The target is preprotein translocase subunit SecB from Kocuria.

Target sequence: MMSTVEVVLHDVHTIKACAELDTSNGISLEPVEAGEFTPEISFRFLAEKDAEHPATRMGVITVAGDTASGRFEVEVAGVFTMPDPGALPEPENRMVVGHALNLLFPFVRAEIRDITARVLKASLVAPPMDFTQGDVTEVRD

Starting antibody Fv, with heavy and light chains each numbered sequentially: VH: QVQLVQSGAEVKKPGASVKVSCKAFGYLFDFPSKHWVRQAPGQGLEWVGWINMLNGATRYAQKFQGRVTMTRDTSISTAYMELSRLRSDDTAVYYCARKQLSLFRYLDSWGQGTMVTVSS VL: DIQMTQSPSSVSASVGDRVTIACQASQYIKRYLNWYQQRPGKAPQLLIYAADDLESGVPSRFSGSGSGTDFTLTINSLQPEDFATYYCQQGKSLPVTFGGGTKLEIK

Structure prediction before any mutation:
Amino acid sequence: MMSTVEVVLHDVHTIKACAELDTSNGISLEPVEAGEFTPEISFRFLAEKDAEHPATRMGVITVAGDTASGRFEVEVAGVFTMPDPGALPEPENRMVVGHALNLLFPFVRAEIRDITARVLKASLVAPPMDFTQGDVTEVRD
Amino acid sequence: QVQLVQSGAEVKKPGASVKVSCKAFGYLFDFPSKHWVRQAPGQGLEWVGWINMLNGATRYAQKFQGRVTMTRDTSISTAYMELSRLRSDDTAVYYCARKQLSLFRYLDSWGQGTMVTVSS
Amino acid sequence: DIQMTQSPSSVSASVGDRVTIACQASQYIKRYLNWYQQRPGKAPQLLIYAADDLESGVPSRFSGSGSGTDFTLTINSLQPEDFATYYCQQGKSLPVTFGGGTKLEIK
Repeated sequence: MMSTVEVVLHDVHTIKACAELDTSNGISLEPVEAGEFTPEISFRFLAEKDAEHPATRMGVITVAGDTASGRFEVEVAGVFTMPDPGALPEPENRMVVGHALNLLFPFVRAEIRDITARVLKASLVAPPMDFTQGDVTEVRD
Repeated sequence: QVQLVQSGAEVKKPGASVKVSCKAFGYLFDFPSKHWVRQAPGQGLEWVGWINMLNGATRYAQKFQGRVTMTRDTSISTAYMELSRLRSDDTAVYYCARKQLSLFRYLDSWGQGTMVTVSS
Repeated sequence: DIQMTQSPSSVSASVGDRVTIACQASQYIKRYLNWYQQRPGKAPQLLIYAADDLESGVPSRFSGSGSGTDFTLTINSLQPEDFATYYCQQGKSLPVTFGGGTKLEIK
């Protein structure tokens, strides 16, 4: 059952995008197969709130990954209108924060693809995720 | 700030198994890898292995291959380490540690440690 | 695996002294070198990352230096709370590996 509480994403800012090609066996000019990667994900809200816009929150998602060709780190901020995280009962709070993540993650996926293509010689497209589920899972058609 | 809280001390006999838990508090959606590091009395730090909290992928130090199993439950932000066929030289404090999402792979938060004593 | 060698294994010093601890990697690790402080009976705590960046809340008397294979932790003007064991750790490749530790004891 979907919550009746709304989450609106207004703006997106990339804070960090960095990657390092693994050169331990020399530098290869050959394209590498994208392959699977094992992402590590963290999301946090910034502590400051805007007193003139009390429903406005800024959330930051960080994604890091190791691949066969190297590693990367991406950090993206979103500006949301949403209920205060933690002011809601746990199931409702998780749903609201999960929705915020679902709205922001496509922008993170785009940043990952761009930086990995540029530096790691492999375009990695992170799978879509549904953060509203108990276990975070890949979204299938 | 993420805090890691581990399960309590255990006393085991040789040949038994122990399962240590490590629960993370702080962020609702926090899926960095968790590293397990042990420290025998008076000794240094010894890496046991890691688990990716998002997809469950693991890697173990060769010394522990076949005896250690790391699992996780993302719904309660908890990682587990199970060590089987215990011997007296497995007596140690077992720490879980959170890897920062950074290219520098540093461990920015550590649990309080779980003492596992293996004695006859 | 990348092996980390710390020296000395222990050092005795007095409050107010300057202490230098060395760490050497078996392979080039750029500046992927981190330092931890472990007080007796406590878990390790991150002190320095990326060779020379102080973790939040770490006093400025601590400093790190080095690149490549040779790294140094320096503690200026030792305080009573600094008597602990210090570990270096490389983050260049998995598995991460630790130095053997340097125990800093009060003279």

All structures and effects on binding are computed, not measured, and reflect how a structure prediction model judges the interface.

### Design 1: heavy 98

What does heavy p.Arg98Gly do to the starting design?

Prediction: Computed binding goes down sharply. Heavy Arg98, in CDR-H3, only grazes target Ser42, yet with glycine the model finds no reliable complex. So slight a contact does not explain the loss; arginine may instead support the loop's shape.

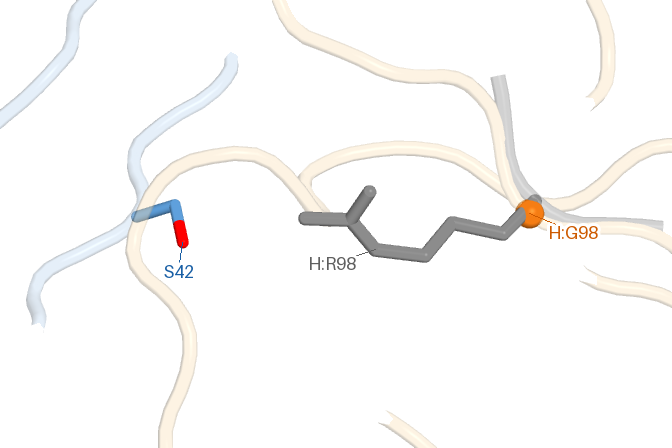
Heavy p.Arg98Gly is overlaid on the earlier pose near target Ser42, with the old side chain gray, the new one orange and the target blue. Throughout, dashed lines are the polar contacts of just the one model drawn; a bond that most other predictions lack is treated as absent in the text.

### Design 2: heavy 33

How does heavy p.Ser33Ile compare with the current lead, still the starting design?

Prediction: It ranks far lower. Heavy Ser33, in CDR-H1, hydrogen-bonds to target Glu40 through both backbone and side chain. The isoleucine design cannot be placed with confidence, probably because a bulky nonpolar group replaces a small hydroxyl beside a carboxylate.

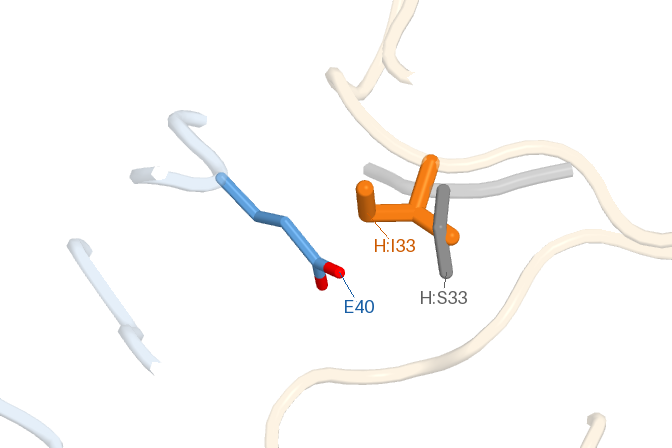
Heavy p.Ser33Ile is overlaid on the earlier pose beside target Glu40.

### Design 3: heavy 30

What follows from heavy p.Asp30Thr in the same loop?

Prediction: The calculation strongly disfavors it. Heavy Asp30 hydrogen-bonds to target Ser42, and with threonine no dependable binding mode emerges. Threonine can also form hydrogen bonds, so aspartate's particular shape or charge may matter here.

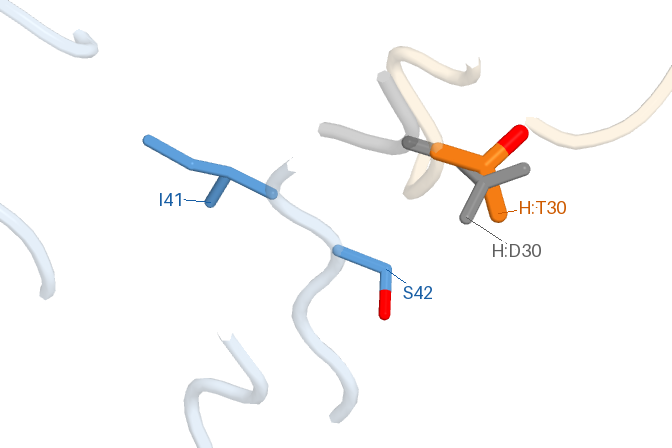
Heavy p.Asp30Thr is shown with target Ile41 and Ser42.

### Design 4: heavy 103 and light 94

What happens with heavy p.Leu103Ile + light p.Leu94Arg?

Prediction: Predicted affinity increases greatly, and this design becomes the current lead, carrying both substitutions forward. In CDR-H3, heavy Leu103 rests against target Arg71 and Phe72, with a backbone hydrogen bond to Arg71. Isoleucine keeps these contacts, adding packing against target Cys18 and a backbone hydrogen bond to target Glu73.

In CDR-L3, light Leu94 scarcely reaches target Asp66, whereas arginine lies against it and forms a salt bridge. Elsewhere, heavy Leu54 loses contact with target Met129, and heavy Asp73 is no longer near the like charge of target Asp135. Closer fit and charge pairing are both plausible contributors, but neither substitution is tested alone.

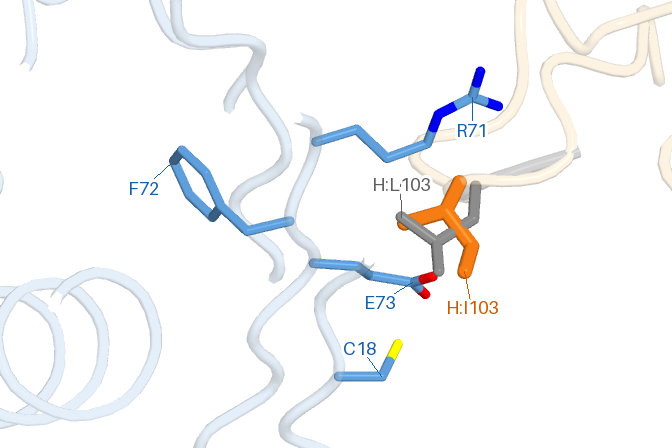
Heavy p.Leu103Ile is shown with target Cys18, Arg71, Phe72 and Glu73.

### Design 5: heavy 99

How does the current lead respond to heavy p.Lys99Glu?

Prediction: Computed binding goes down steeply. Heavy Lys99, in CDR-H3, forms a salt bridge with target Glu40. Glutamate leaves the model without a credible complex, most likely because attraction gives way to repulsion between acids.

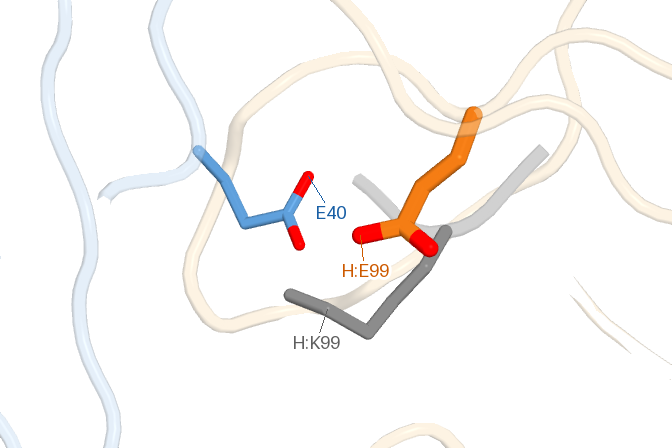
Heavy p.Lys99Glu appears beside target Glu40.

### Design 6: heavy 101 and light 92

Where does heavy p.Leu101Thr + light p.Lys92Tyr rank?

Prediction: It ranks lower than the current lead. Heavy Leu101, in CDR-H3, covers target Glu40, Ile41, Ser42, Thr62 and Ala64. The smaller, more polar threonine gains target Val63 but gives up Ile41 and Ser42. In CDR-L3, tyrosine retains light Lys92's backbone hydrogen bond to target Arg71 but not its bond to target Ser24.

Among other shifts, heavy Asp30 loses its hydrogen bond to target Ser42. These losses may outweigh added packing around target Glu40 and Glu73, though the cost cannot be assigned to either substitution.

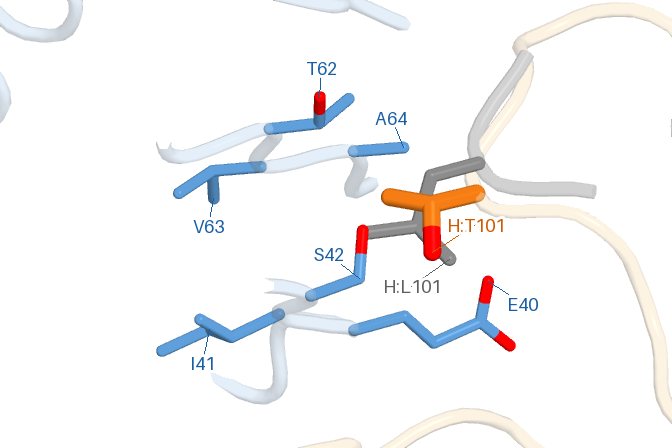
Heavy p.Leu101Thr is shown with target Glu40, Ile41, Ser42, Thr62, Val63 and Ala64.

### Design 7: heavy 30

What is the effect of heavy p.Asp30Pro?

Prediction: Predicted affinity decreases greatly. Proline's side chain cannot replace heavy Asp30's hydrogen bond to target Ser42, and the antibody's placement becomes uncertain. The ring may also distort CDR-H1, but since threonine fares similarly, losing aspartate is the simpler explanation.

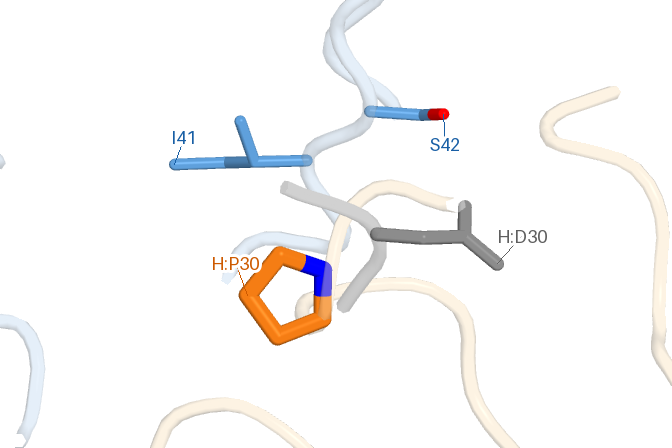
Heavy p.Asp30Pro is overlaid on the earlier pose near target Ile41 and Ser42.

### Design 8: heavy 29

How does the calculation treat heavy p.Phe29Glu?

Prediction: The design is heavily disfavored. Heavy Phe29, in CDR-H1, pairs backbone to backbone with target Phe43 and nestles among target Arg94, Val97, Gly98, Leu101 and Phe131. Glutamate yields no trustworthy complex, presumably because a charged group is costly to bury in this mostly hydrophobic patch.

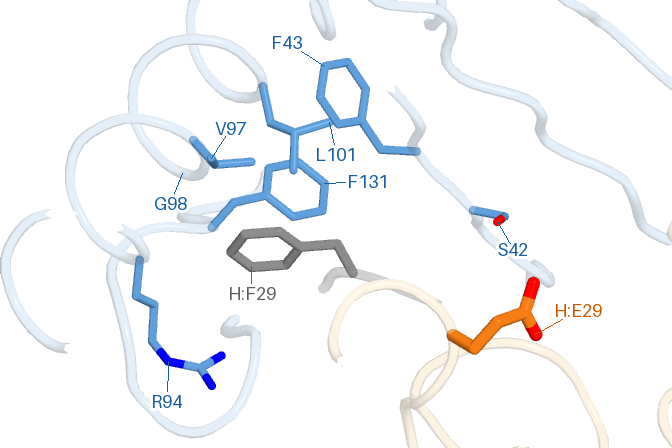
Heavy p.Phe29Glu is overlaid on the earlier pose among target Phe43, Arg94, Val97, Gly98, Leu101 and Phe131.

### Design 9: heavy 101 and 102

What comes of heavy p.Leu101Thr + heavy p.Ser102Arg?

Prediction: The pair ranks far below the current lead. Heavy Thr101 trades target Ser42 for Val63. Heavy Ser102 only brushes target Ala64 and Glu73; arginine forms salt bridges with target Glu73 and Glu75 but also approaches the positive target residues Lys16 and Arg44.

Meanwhile, heavy Tyr27 loses target Arg44, and heavy Asp30 loses its bond to target Ser42. Repulsion and disturbed CDR-H1 contacts may outweigh the new salt bridges, although each substitution's share is unknown.

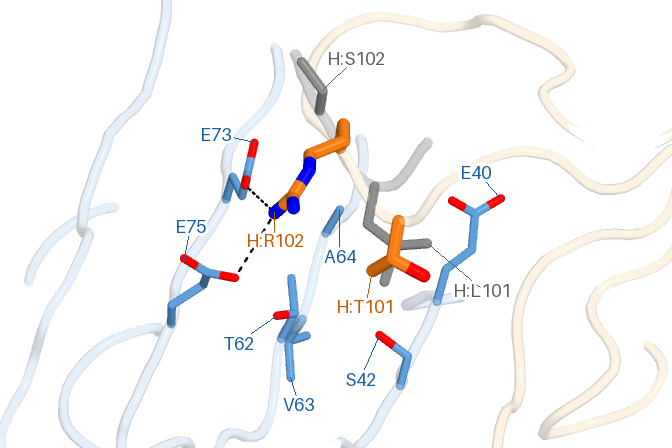
Heavy p.Leu101Thr + heavy p.Ser102Arg is shown with target Glu40, Ser42, Thr62, Val63, Ala64, Glu73 and Glu75.

### Design 10: heavy 28 and 103

How does heavy p.Leu28Ile + heavy p.Ile103Pro fare?

Prediction: Computed binding goes down by a wide margin. In the current lead, heavy Leu28 in CDR-H1 leans on target Arg94 and Val97, while the heavy Ile103 backbone hydrogen-bonds to target Arg71 and Glu73. The new design has no convincing placement. Proline lacks a backbone NH and could disrupt that bonding, but altered branching at heavy 28 may contribute too.

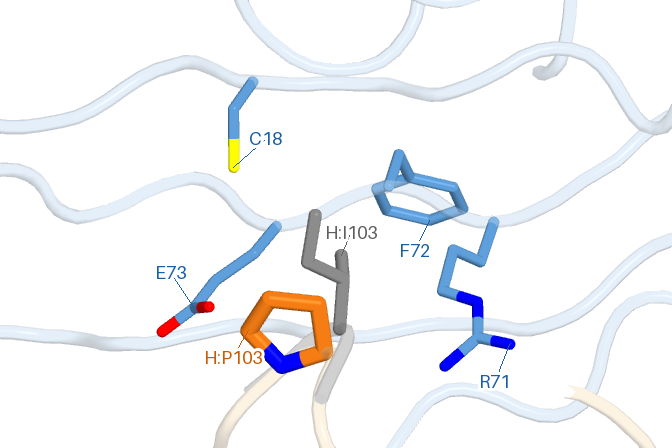
Heavy p.Ile103Pro appears with target Cys18, Arg71, Phe72 and Glu73.

### Design 11: heavy 27

What does heavy p.Tyr27Trp do?

Prediction: Predicted affinity is essentially unchanged, and the current lead keeps tyrosine. Heavy Tyr27, in CDR-H1, lies against target Arg44. Tryptophan preserves that contact and also reaches target Ser42, suggesting that there is room for a larger ring but little to gain from it.

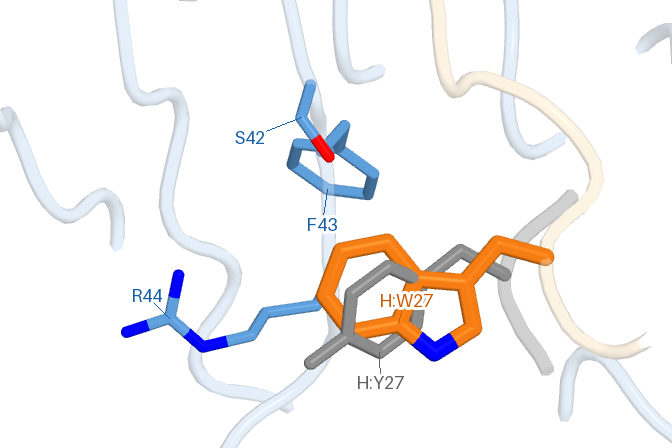
Heavy p.Tyr27Trp is shown with target Ser42, Phe43 and Arg44.

### Design 12: light 94

How does light p.Arg94His compare with the current lead?

Prediction: It ranks about level, so arginine stays. Histidine replaces the salt bridge and packing at target Asp66 with a hydrogen bond, and heavy Leu54 regains target Met129. A full positive charge at light 94 therefore seems dispensable.

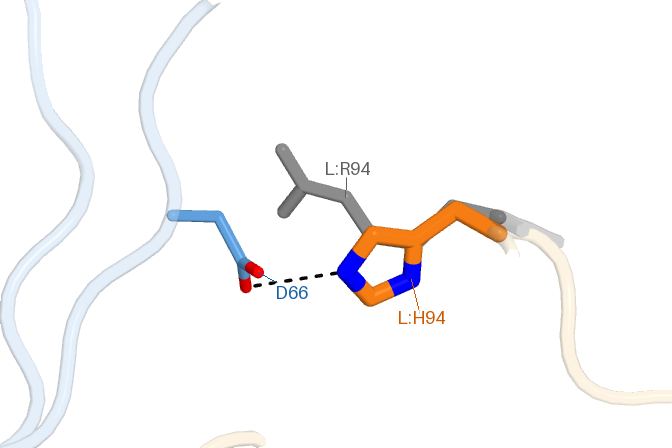
Light p.Arg94His appears beside target Asp66.

### Design 13: heavy 29

What results from heavy p.Phe29Ser?

Prediction: There is a large decrease in predicted affinity. Serine is too small to cover the patch around target Val97, Leu101 and Phe131 as heavy Phe29 does, and the model cannot settle on a complex. Since neutral serine and charged glutamate are both disfavored, the missing hydrophobic ring is the likely common cause.

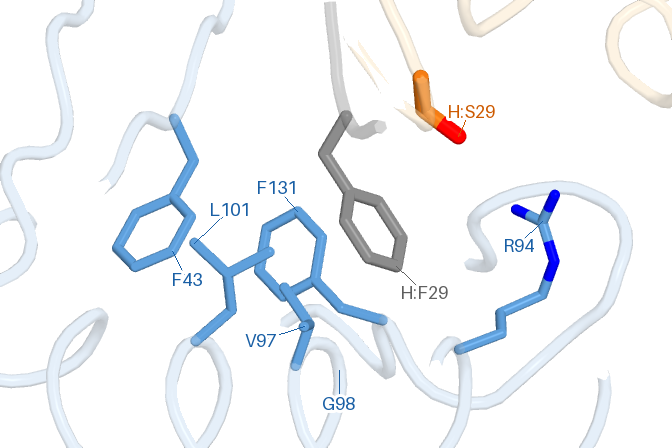
Heavy p.Phe29Ser is overlaid on the earlier pose among target Phe43, Arg94, Val97, Gly98, Leu101 and Phe131.

### Design 14: heavy 101

Where does heavy p.Leu101Val rank?

Prediction: It ranks higher and becomes the current lead. Valine keeps leucine's contacts with target Glu40, Ile41, Ser42, Thr62 and Ala64, and adds Val63. Heavy Lys99 gains packing against target Glu40, and heavy Ile103 against target Ala19, although heavy Asp73 again sits near target Asp135.

The similarly shaped threonine also reaches target Val63, so that contact alone does not guarantee a gain. Valine's wholly nonpolar side chain may suit this surface better, but threonine appears only alongside other substitutions, which limits the comparison.

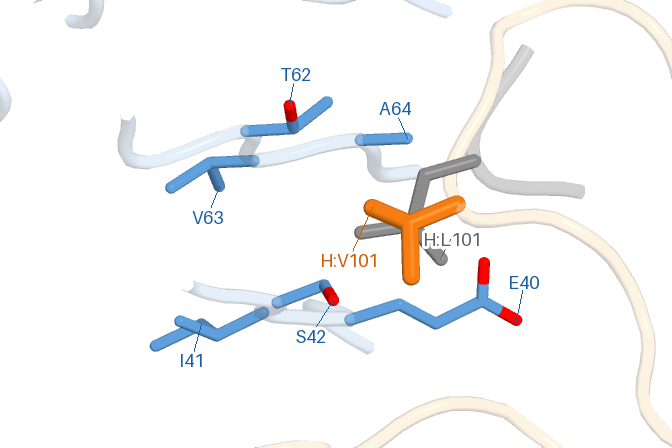
Heavy p.Leu101Val is shown with target Glu40, Ile41, Ser42, Thr62, Val63 and Ala64.

### The resulting antibody

Design 14 is the best overall, carrying heavy p.Leu101Val + heavy p.Leu103Ile + light p.Leu94Arg. It ranks far above the starting design, and its interface is predicted with moderate confidence.

Final sequence: VH: QVQLVQSGAEVKKPGASVKVSCKAFGYLFDFPSKHWVRQAPGQGLEWVGWINMLNGATRYAQKFQGRVTMTRDTSISTAYMELSRLRSDDTAVYYCARKQVSIFRYLDSWGQGTMVTVSS VL: DIQMTQSPSSVSASVGDRVTIACQASQYIKRYLNWYQQRPGKAPQLLIYAADDLESGVPSRFSGSGSGTDFTLTINSLQPEDFATYYCQQGKSRPVTFGGGTKLEIK

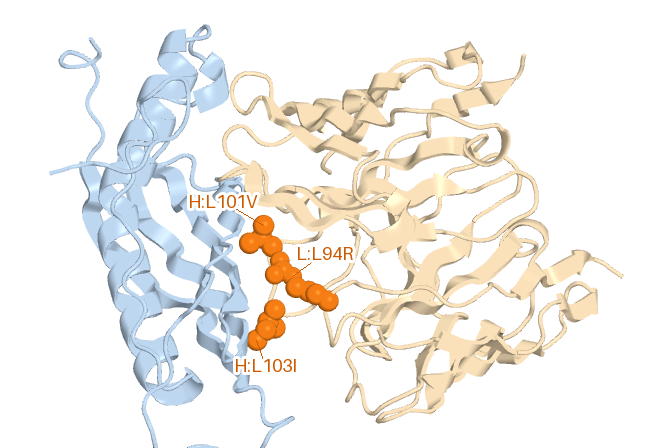
The whole final complex is shown with the target pale blue, the antibody pale orange and side chains that differ from the start as orange spheres.

### What the predictions favor

In CDR-H1, the predictions favor a large hydrophobic ring at heavy 29, facing target Val97, Leu101 and Phe131, with the heavy Phe29 and Phe31 backbones bonded to the target strand at Phe43 and Ile41. That strand's side chains call for polar partners: heavy Asp30 for target Ser42, and small heavy Ser33 plus positive heavy Lys99 for target Glu40.

In CDR-H3, branched nonpolar side chains rank best: valine at heavy 101 and isoleucine at heavy 103. The isoleucine's gain is seen only together with a light 94 partner for target Asp66, a role that arginine and histidine fill about equally. Heavy 27 accepts either tyrosine or tryptophan.

The calculations argue against glycine at heavy 98, an acid at heavy 99, nonpolar bulk at heavy 33, threonine or proline at heavy 30, and small polar or acidic residues at heavy 29. Heavy Ile28, Thr101, Arg102 and Pro103 and light Tyr92 also merit caution, though they are tested only in pairs.